Nanobody variants against an FR47-like protein

The nanobody covers a surface near the N-terminus of an FR47-like protein from Kribbella, where a short helix, a glycine-rich loop and neighbouring strands display several aromatic side chains. All structures and outcomes here are computed, and however plausible, none has been measured.

Target sequence: MIVWAAHGFGPGIRAWYEGDAVAVASPDVSKHDRLAVIGPVDDAVRLTADVLAEVGPSYRPFGDEALIRELAERVPGLGFSAAFGWMDSDTLPDLTTTAAWLDDESGLEELLAAASPSSYAWPGHPGVRRWAAVTGEHGELLSIAADAWSAPEVGFLAGVATHPVARGKGLSRQVCGFVTAELVKRHGRVGLMVNGDNTPAIKVYERLGYTYRRVAAASVRSWSPGGLHGERRA

Starting nanobody: EVQLVESGGGLVQPGGSLTLSCAASGFTIRGILAAWYRQAPGKKRELVAGVVNPLLITYMDSVKGRFTISRDNAKNSVYLQMNSLRAEDTAVYYCAAQDRRSGDFDYWGQGTLVTVSS

The predicted pose of the binder on its target:
């Protein structure tokens, strides 16, 4: 997760450590300015407070759920936002797939609106590079996934959606397996974010060789020009 | 005064090895991102490798598996071990470090020339 956030230390990426804690500030990655944090709680609390004072309140700390809950409690002005799953794999899936990269992105927005309206990945959005699909006999989009926000060391899979009438036929495994294979070949590893209650998707990813971790995000709830001050956490 | 000083560049045959060293003075590299960049004639400067700590290291694709970045905080130094060198690795190599306050690469060395030629 933090290696993905580092994005090959490209433009705008900043990184710090204190003791055994590490923080990486990544602007505009998957819809947010993100602050990936790992390490022992006491080091991470001091580090996160210092880094947020430097990078500003738009940066969202994220990392292991237990750590982020501690940061939300102990860093003044920081509040817990959401828990979710991080899954990653370095396994090249061995499956038969009819999925391919799309040349024509027509119909993607309609499928996403019908099947996954809360998706972070949409055609034409920054960092969403290309889309794969399983298509029907007449070219209709049945199941889709995107290569989005891929870092040099870790690819990223997003935008997974299967048309409601095509569900239950293993199509999401086909399209996700295709994108996973392409990203493992290119980057050596692939990651994704998933809602913790999306058990069907998690099982598909586990069959493709992904492993699940509980993660969370926090956000700055209050900010003043003089810095953080004592106020309630939301 | 803040300085980064590179050493270890030179002429080497294809398939050879070099170790580049970068010594920092006037500030500590502990706790910040340190990196090696390179610039070939007529090309833009590019990131070769970066390190925050042993668990967070990155490499450009073309050097992966051949180059190793490391740091020694006790010596306030950063190293680049370069193995299996190729003609395309010919460049001036620069050591760089982030300023903790700004997060920008504000500290740069003067560079050390690496020439890979038969």
């Amino acid at each position: 997760m933090i290696v993905w956030a580092a994005h090959g230390f490209g433009p705008g990426i900043r990184a710090w450590y204190e003791g055994d804690a590490v923080a990486v500030a990544s602007p505009d990655v998957s819809k947010h300015d993100r602050l990936a944090v790992i390490g022992p709680v006491d080091d991470a609390v001091r580090l996160t407070a210092d880094v947020l004072a430097e990078v500003g309140p738009s940066y969202r700390p994220f990392g292991d759920e237990a750590l982020i809950r501690e940061l939300a409690e102990r860093v003044p002005g920081l509040g817990f936002s959401a828990a979710f799953g991080w899954m990653d794999s370095d396994t090249l899936p061995d499956l038969t797939t009819t999925a391919a990269w799309l040349d024509d992105e027509s119909g993607l927005e309609e499928l996403l609106a019908a099947a996954s309206p809360s998706s972070y990945a949409w055609p034409g959005h920054p960092g969403v590079r290309r889309w794969a699909a399983v298509t029907g006999e007449h070219g209709e989009l049945l199941s889709i996934a995107a290569d989005a926000w891929s870092a040099p060391e870790v690819g990223f899979l997003a935008g997974v959606a299967t048309h409601p009438v095509a569900r239950g036929k293993g199509l999401s495994r086909q399209v996700c397996g295709f994108v996973t294979a392409e990203l493992v070949k290119r980057h050596g590893r692939v990651g994704l974010m998933v809602n913790g209650d999306n058990t069907p998707a998690i099982k598909v990813y586990e069959r493709l060789g992904y492993t699940y971790r509980r993660v969370a995000a926090a956000s700055v709830r209050s900010w003043s020009p003089g810095g953080l001050h004592g106020e309630r956490r939301a | 005064e803040v300085q980064l000083v590179e050493s270890g560049g030179g002429l080497v045959q294809p398939g050879g090895s070099l170790t580049l060293s970068c010594a920092a003075s006037g500030f500590t590299i502990r706790g910040i991102l340190a990196a090696w960049y390179r610039q070939a004639p007529g090309k833009k400067r590019e990131l070769v490798a970066g390190v925050v700590n042993p668990l967070l290291i990155t490499y450009m694709d073309s050097v992966k598996g051949r180059f190793t970045i490391s740091r020694d905080n006790a010596k306030n130094s950063v190293y680049l071990q370069m193995n299996s060198l190729r003609a395309e690795d010919t460049a001036v190599y620069y050591c760089a470090a982030q300023d903790r306050r700004s997060g920008d690469f504000d500290y740069w060395g003067q560079g050390t020339l690496v020439t890979v030629s038969s």

Numbering runs sequentially along each chain, without an antibody scheme. Every edit is in the binder, and each mutant is compared with the parent, the best design so far.

1. Problem: Binder L33 in CDR1 rests on target F9, while T58 in CDR2 touches target G8 and F9 and hydrogen-bonds to E153. What do L33F and T58V do? Solution: The mutant ranks lower and cannot be placed reliably. Valine lacks threonine's hydroxyl and phenylalanine may crowd F9, so either could be responsible.

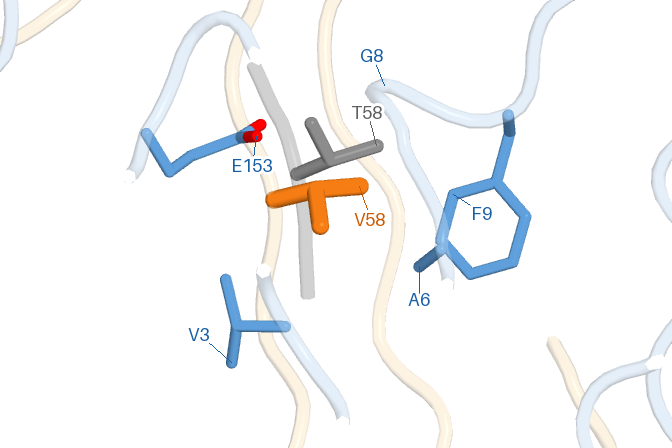
T58V beside target G8, F9 and E153, with the old side chain gray, the new one orange and target residues blue. These views use one predicted model apiece and draw its polar contacts as dashes; some don't hold up in repeat predictions, and the text doesn't count them.

2. Problem: Binder R100 in CDR3 lies against target W16 and hydrogen-bonds to it through its own backbone. How does R100N fare? Solution: It is predicted to diminish binding. The pose is uncertain, but asparagine may be too short to cover the tryptophan ring.

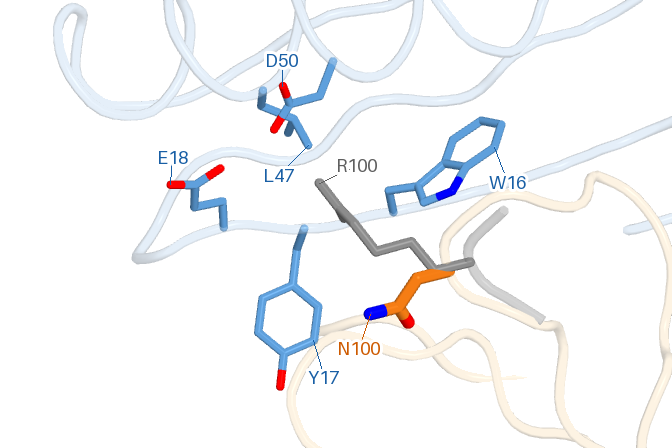
R100N laid onto the parent's pose, near target W16, Y17 and E18.

3. Problem: In CDR2, V52 contacts target F9, A15 and Y17, and binder L56 contacts target V3 and F9. What follows from V52M and L56F? Solution: The modelled interaction gets much weaker, with no dependable pose. Both remain hydrophobic, which suggests a problem of size or shape.

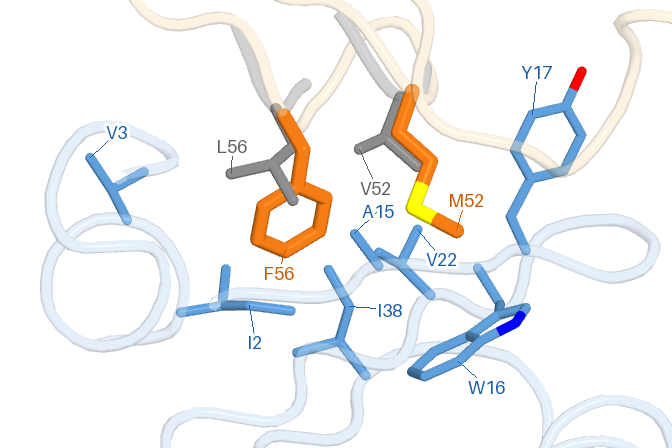
V52M and L56F laid onto the parent's pose, among target V3, A15, Y17 and V22.

4. Problem: Binder R100 leans on target W16, and the backbone of binder S102 hydrogen-bonds to target R14. What about R100I with S102G? Solution: This pair ranks far lower, and its placement is unclear. Branched isoleucine may fit W16 poorly, or glycine may loosen CDR3.

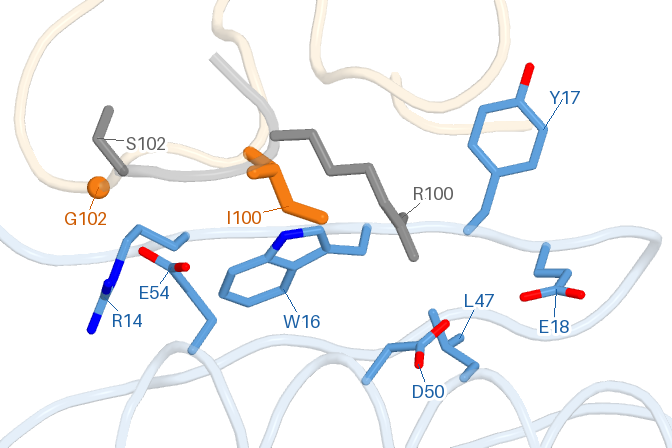
R100I and S102G with target R14, W16 and Y17.

5. Problem: Binder T58 meets target G8, F9 and E153, whereas D104 in CDR3 has no steady contact. How do T58H and D104T compare? Solution: They are predicted to boost binding greatly, and the mutant becomes the parent. H58 keeps threonine's contacts, reaches target P152 and hydrogen-bonds to the G8 backbone. T104 has no steady contact either. Histidine's polar ring plausibly bridges the two target loops better, though removing aspartate's charge may also contribute.

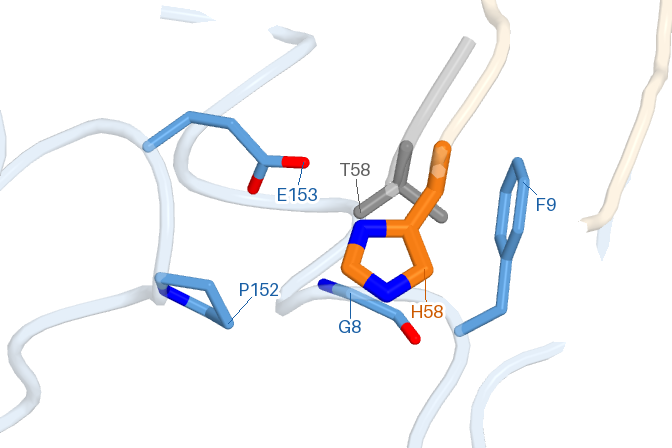
T58H with target G8, F9, P152 and E153.

6. Problem: In CDR2, G50 grazes target F9, and binder L56 sits against target V3, A6 and F9. What happens with G50S and L56Y? Solution: Predicted binding diminishes sharply, and no trustworthy pose emerges. Tyrosine may be too bulky and polar for this patch beside the helix, or serine may lack room.

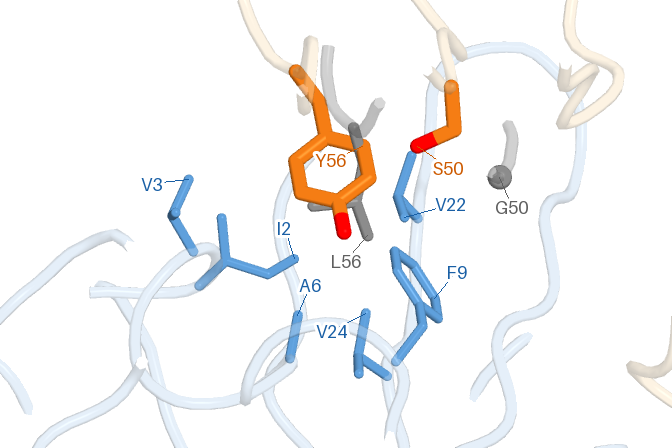
G50S and L56Y with target V3, A6, F9 and V22.

7. Problem: Binder G50 and L55 only brush target F9 and I38, respectively. Where does a mutant with G50Y and L55Y rank? Solution: It ranks far lower. Without a reliable pose the cause is open, but an aromatic ring replacing glycine could collide with the F9 loop.

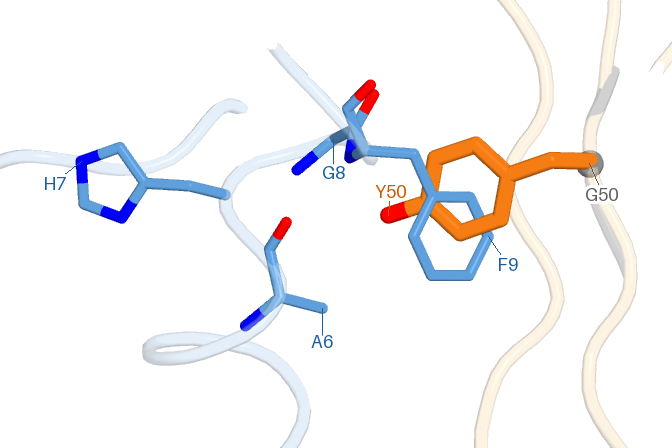
G50Y laid onto the parent's pose, beside target A6, H7, G8 and F9.

8. Problem: Binder V52 nestles against target F9 and Y17. What does V52Q do alone? Solution: The modelled interaction gets much weaker, and the new contacts cannot be assigned. A longer, polar amide probably suits these aromatic neighbours less well than compact, hydrophobic valine.

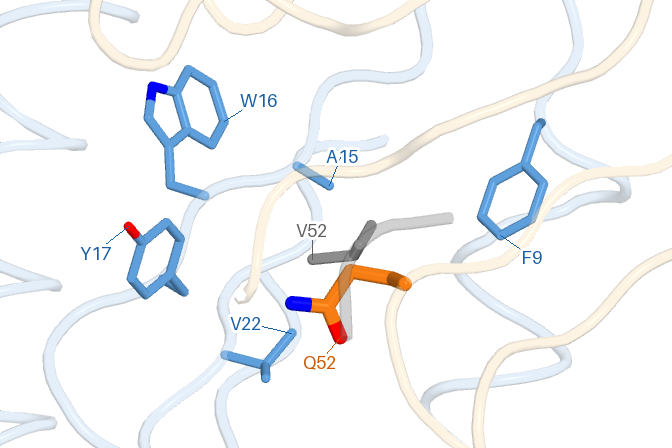
V52Q among target F9, A15, W16 and Y17.

9. Problem: Binder P54 in CDR2 has no lasting contact, and the S102 backbone bonds to target R14. What comes of P54K and S102N? Solution: The mutant ranks higher, and both edits carry forward. K54 forms a salt bridge with target D20, while N102 only skims R14. Binder N53 gains a hydrogen bond to the target G19 backbone, and binder L55 and L56 reach target D20 and V22, respectively. Binder H58 and Q98 lose their bonds to the backbones of target G8 and I13. The new charge pair probably helps outweigh the losses, although neither edit is tested alone.

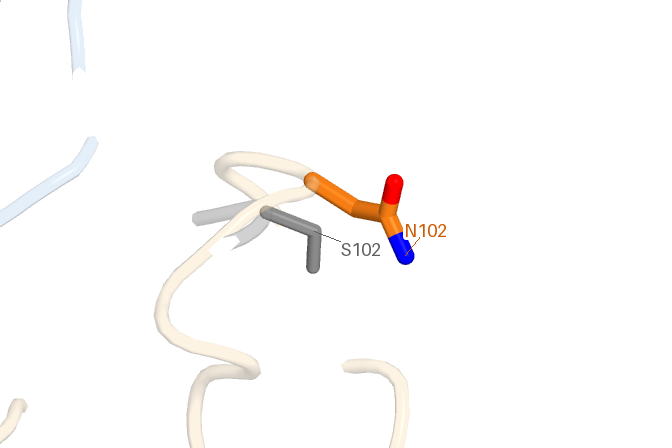
S102N, with no target residue close enough to be drawn.

10. Problem: Binder D99 in CDR3 makes no consistent contact with the target. What is the effect of D99G? Solution: The modelled interaction gets stronger, making this the parent. G99 also has no steady partner, but binder Q98 now touches target A15, and binder T104 gains hydrogen bonds to the backbones of target G12 and I13. Glycine's flexibility, or the loss of a charge, may let CDR3 settle against the target.

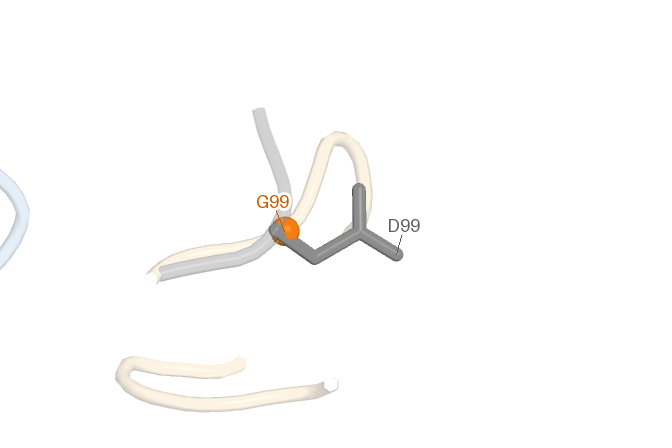
D99G, with no target residue near enough to show.

11. Problem: Binder G31 and L33 pair backbone to backbone with target Y17 and A15, respectively, and L33 also presses on F9 and A15. How do G31R and L33M fare? Solution: They are predicted to diminish binding. Both backbone bonds survive, R31 adds salt bridges to target E18 and D50, and M33 extends to target I13 and R14. These added contacts do not explain the decline.

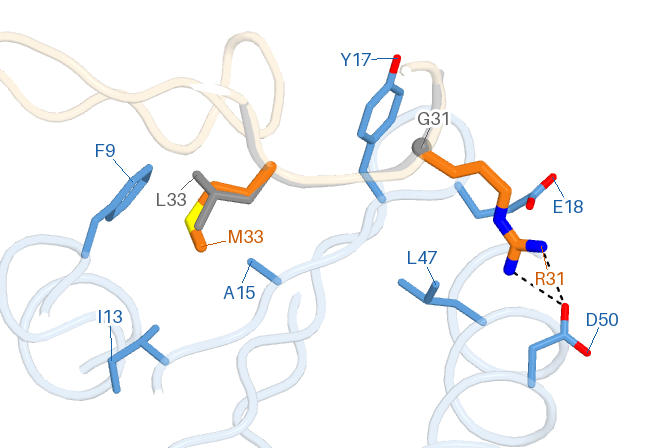
G31R and L33M with target F9, A15, Y17, E18 and D50.

12. Problem: Binder G31 pairs with target Y17, while binder T104 touches target I13 and hydrogen-bonds to the backbones of G10, G12 and I13. What do G31V and T104S change? Solution: The mutant ranks far lower. V31 hardly reaches Y17, and S104 holds no steady contact. Binder L33 and V52 lose target A15, though binder I32 gains target W16. Branched valine may disturb the strand pairing, and serine may anchor the loop less well without threonine's methyl group.

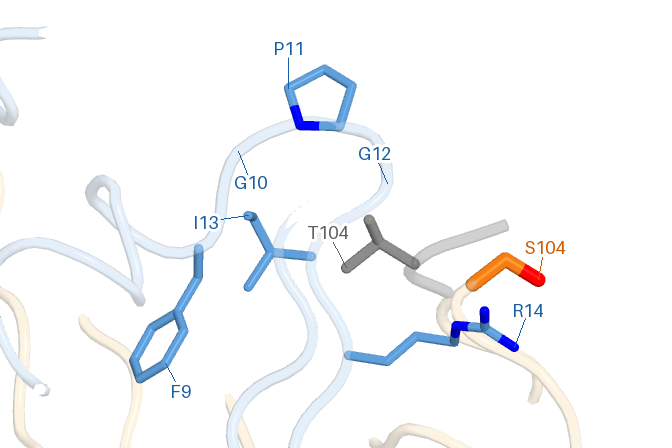
T104S with target G10, P11, G12 and I13.

13. Problem: Binder R30 lightly touches target Y17, while binder N53 rests on that residue and bonds to the target G19 backbone. What results from R30S and N53S? Solution: Predicted binding is essentially unchanged. Both serines keep the Y17 contacts, and the G19 bond disappears, suggesting that it contributes little. The parent stays.

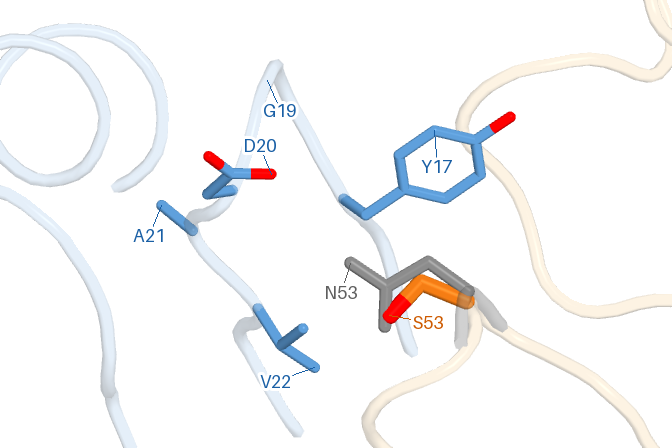
N53S with target Y17, G19 and D20.

14. Problem: Binder L33 contacts target F9 and pairs with A15, and binder K54 forms a salt bridge with target D20. What about L33A with K54D? Solution: The modelled interaction gets far weaker, leaving no convincing pose. Alanine presumably gives up hydrophobic contact and aspartate may repel D20, but their effects cannot be separated.

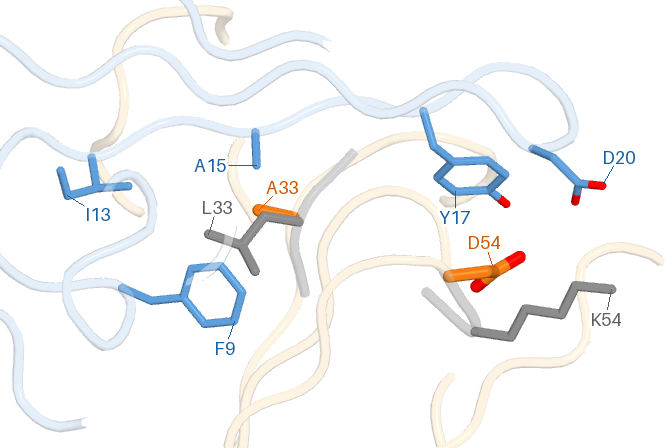
L33A and K54D laid onto the parent's pose, with target F9, A15 and D20.

15. Problem: Binder G31 shares a backbone hydrogen bond with target Y17. How does G31M rank? Solution: It ranks far lower. M31 loses that bond and only grazes target A15 through E18. Binder R71 and T104 also stop packing against target Y17 and I13, respectively. A side chain here seems hard to accommodate, although the bond's survival with arginine shows that pairing does not strictly require glycine.

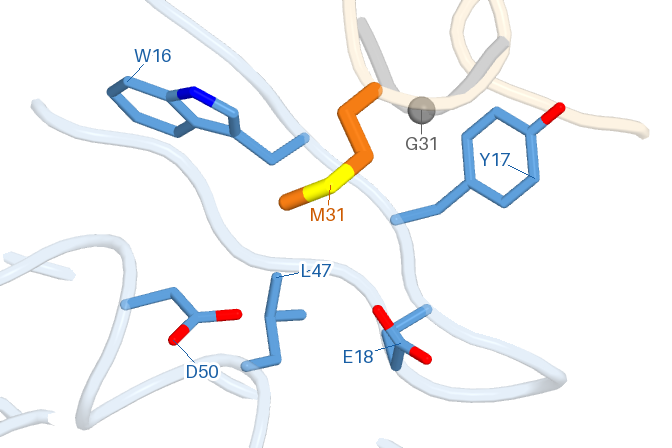
G31M with target W16, Y17 and E18.

The best design is mutant 10, which carries P54K, T58H, D99G, S102N and D104T. It ranks far higher than the start, and its interface is predicted with confidence.

Final sequence: EVQLVESGGGLVQPGGSLTLSCAASGFTIRGILAAWYRQAPGKKRELVAGVVNKLLIHYMDSVKGRFTISRDNAKNSVYLQMNSLRAEDTAVYYCAAQGRRNGTFDYWGQGTLVTVSS

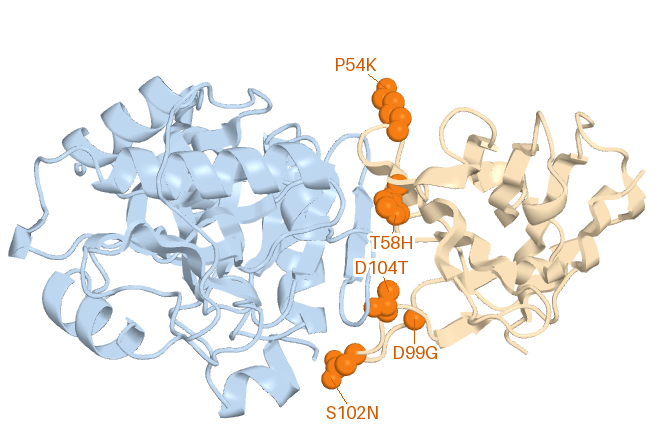
The whole final complex, with the target pale blue, the binder pale orange and side chains that differ from the start as orange spheres.

The predictions favor a binder that pairs its backbone with the target strand at A15 and Y17, using leucine at binder position 33 and glycine at 31. Around target F9 and the adjoining helix, they favor modest aliphatic side chains, as in binder V52 and L56.

Polar contacts surround this core. Binder H58 bonds to target E153, binder K54 pairs with target D20, and binder T104 holds the backbone of the glycine-rich loop, though each arrives alongside another edit. Glycine at binder position 99 appears to help indirectly. Binder Q98 lies along target R14 and A15, while framework R71 and N73 hydrogen-bond to target Y17.

The predictions argue against glutamine at binder position 52, asparagine at 100 and methionine at 31. Paired edits also caution against other replacements at 31 or 33, added bulk at 50 or 56, and a negative charge facing target D20.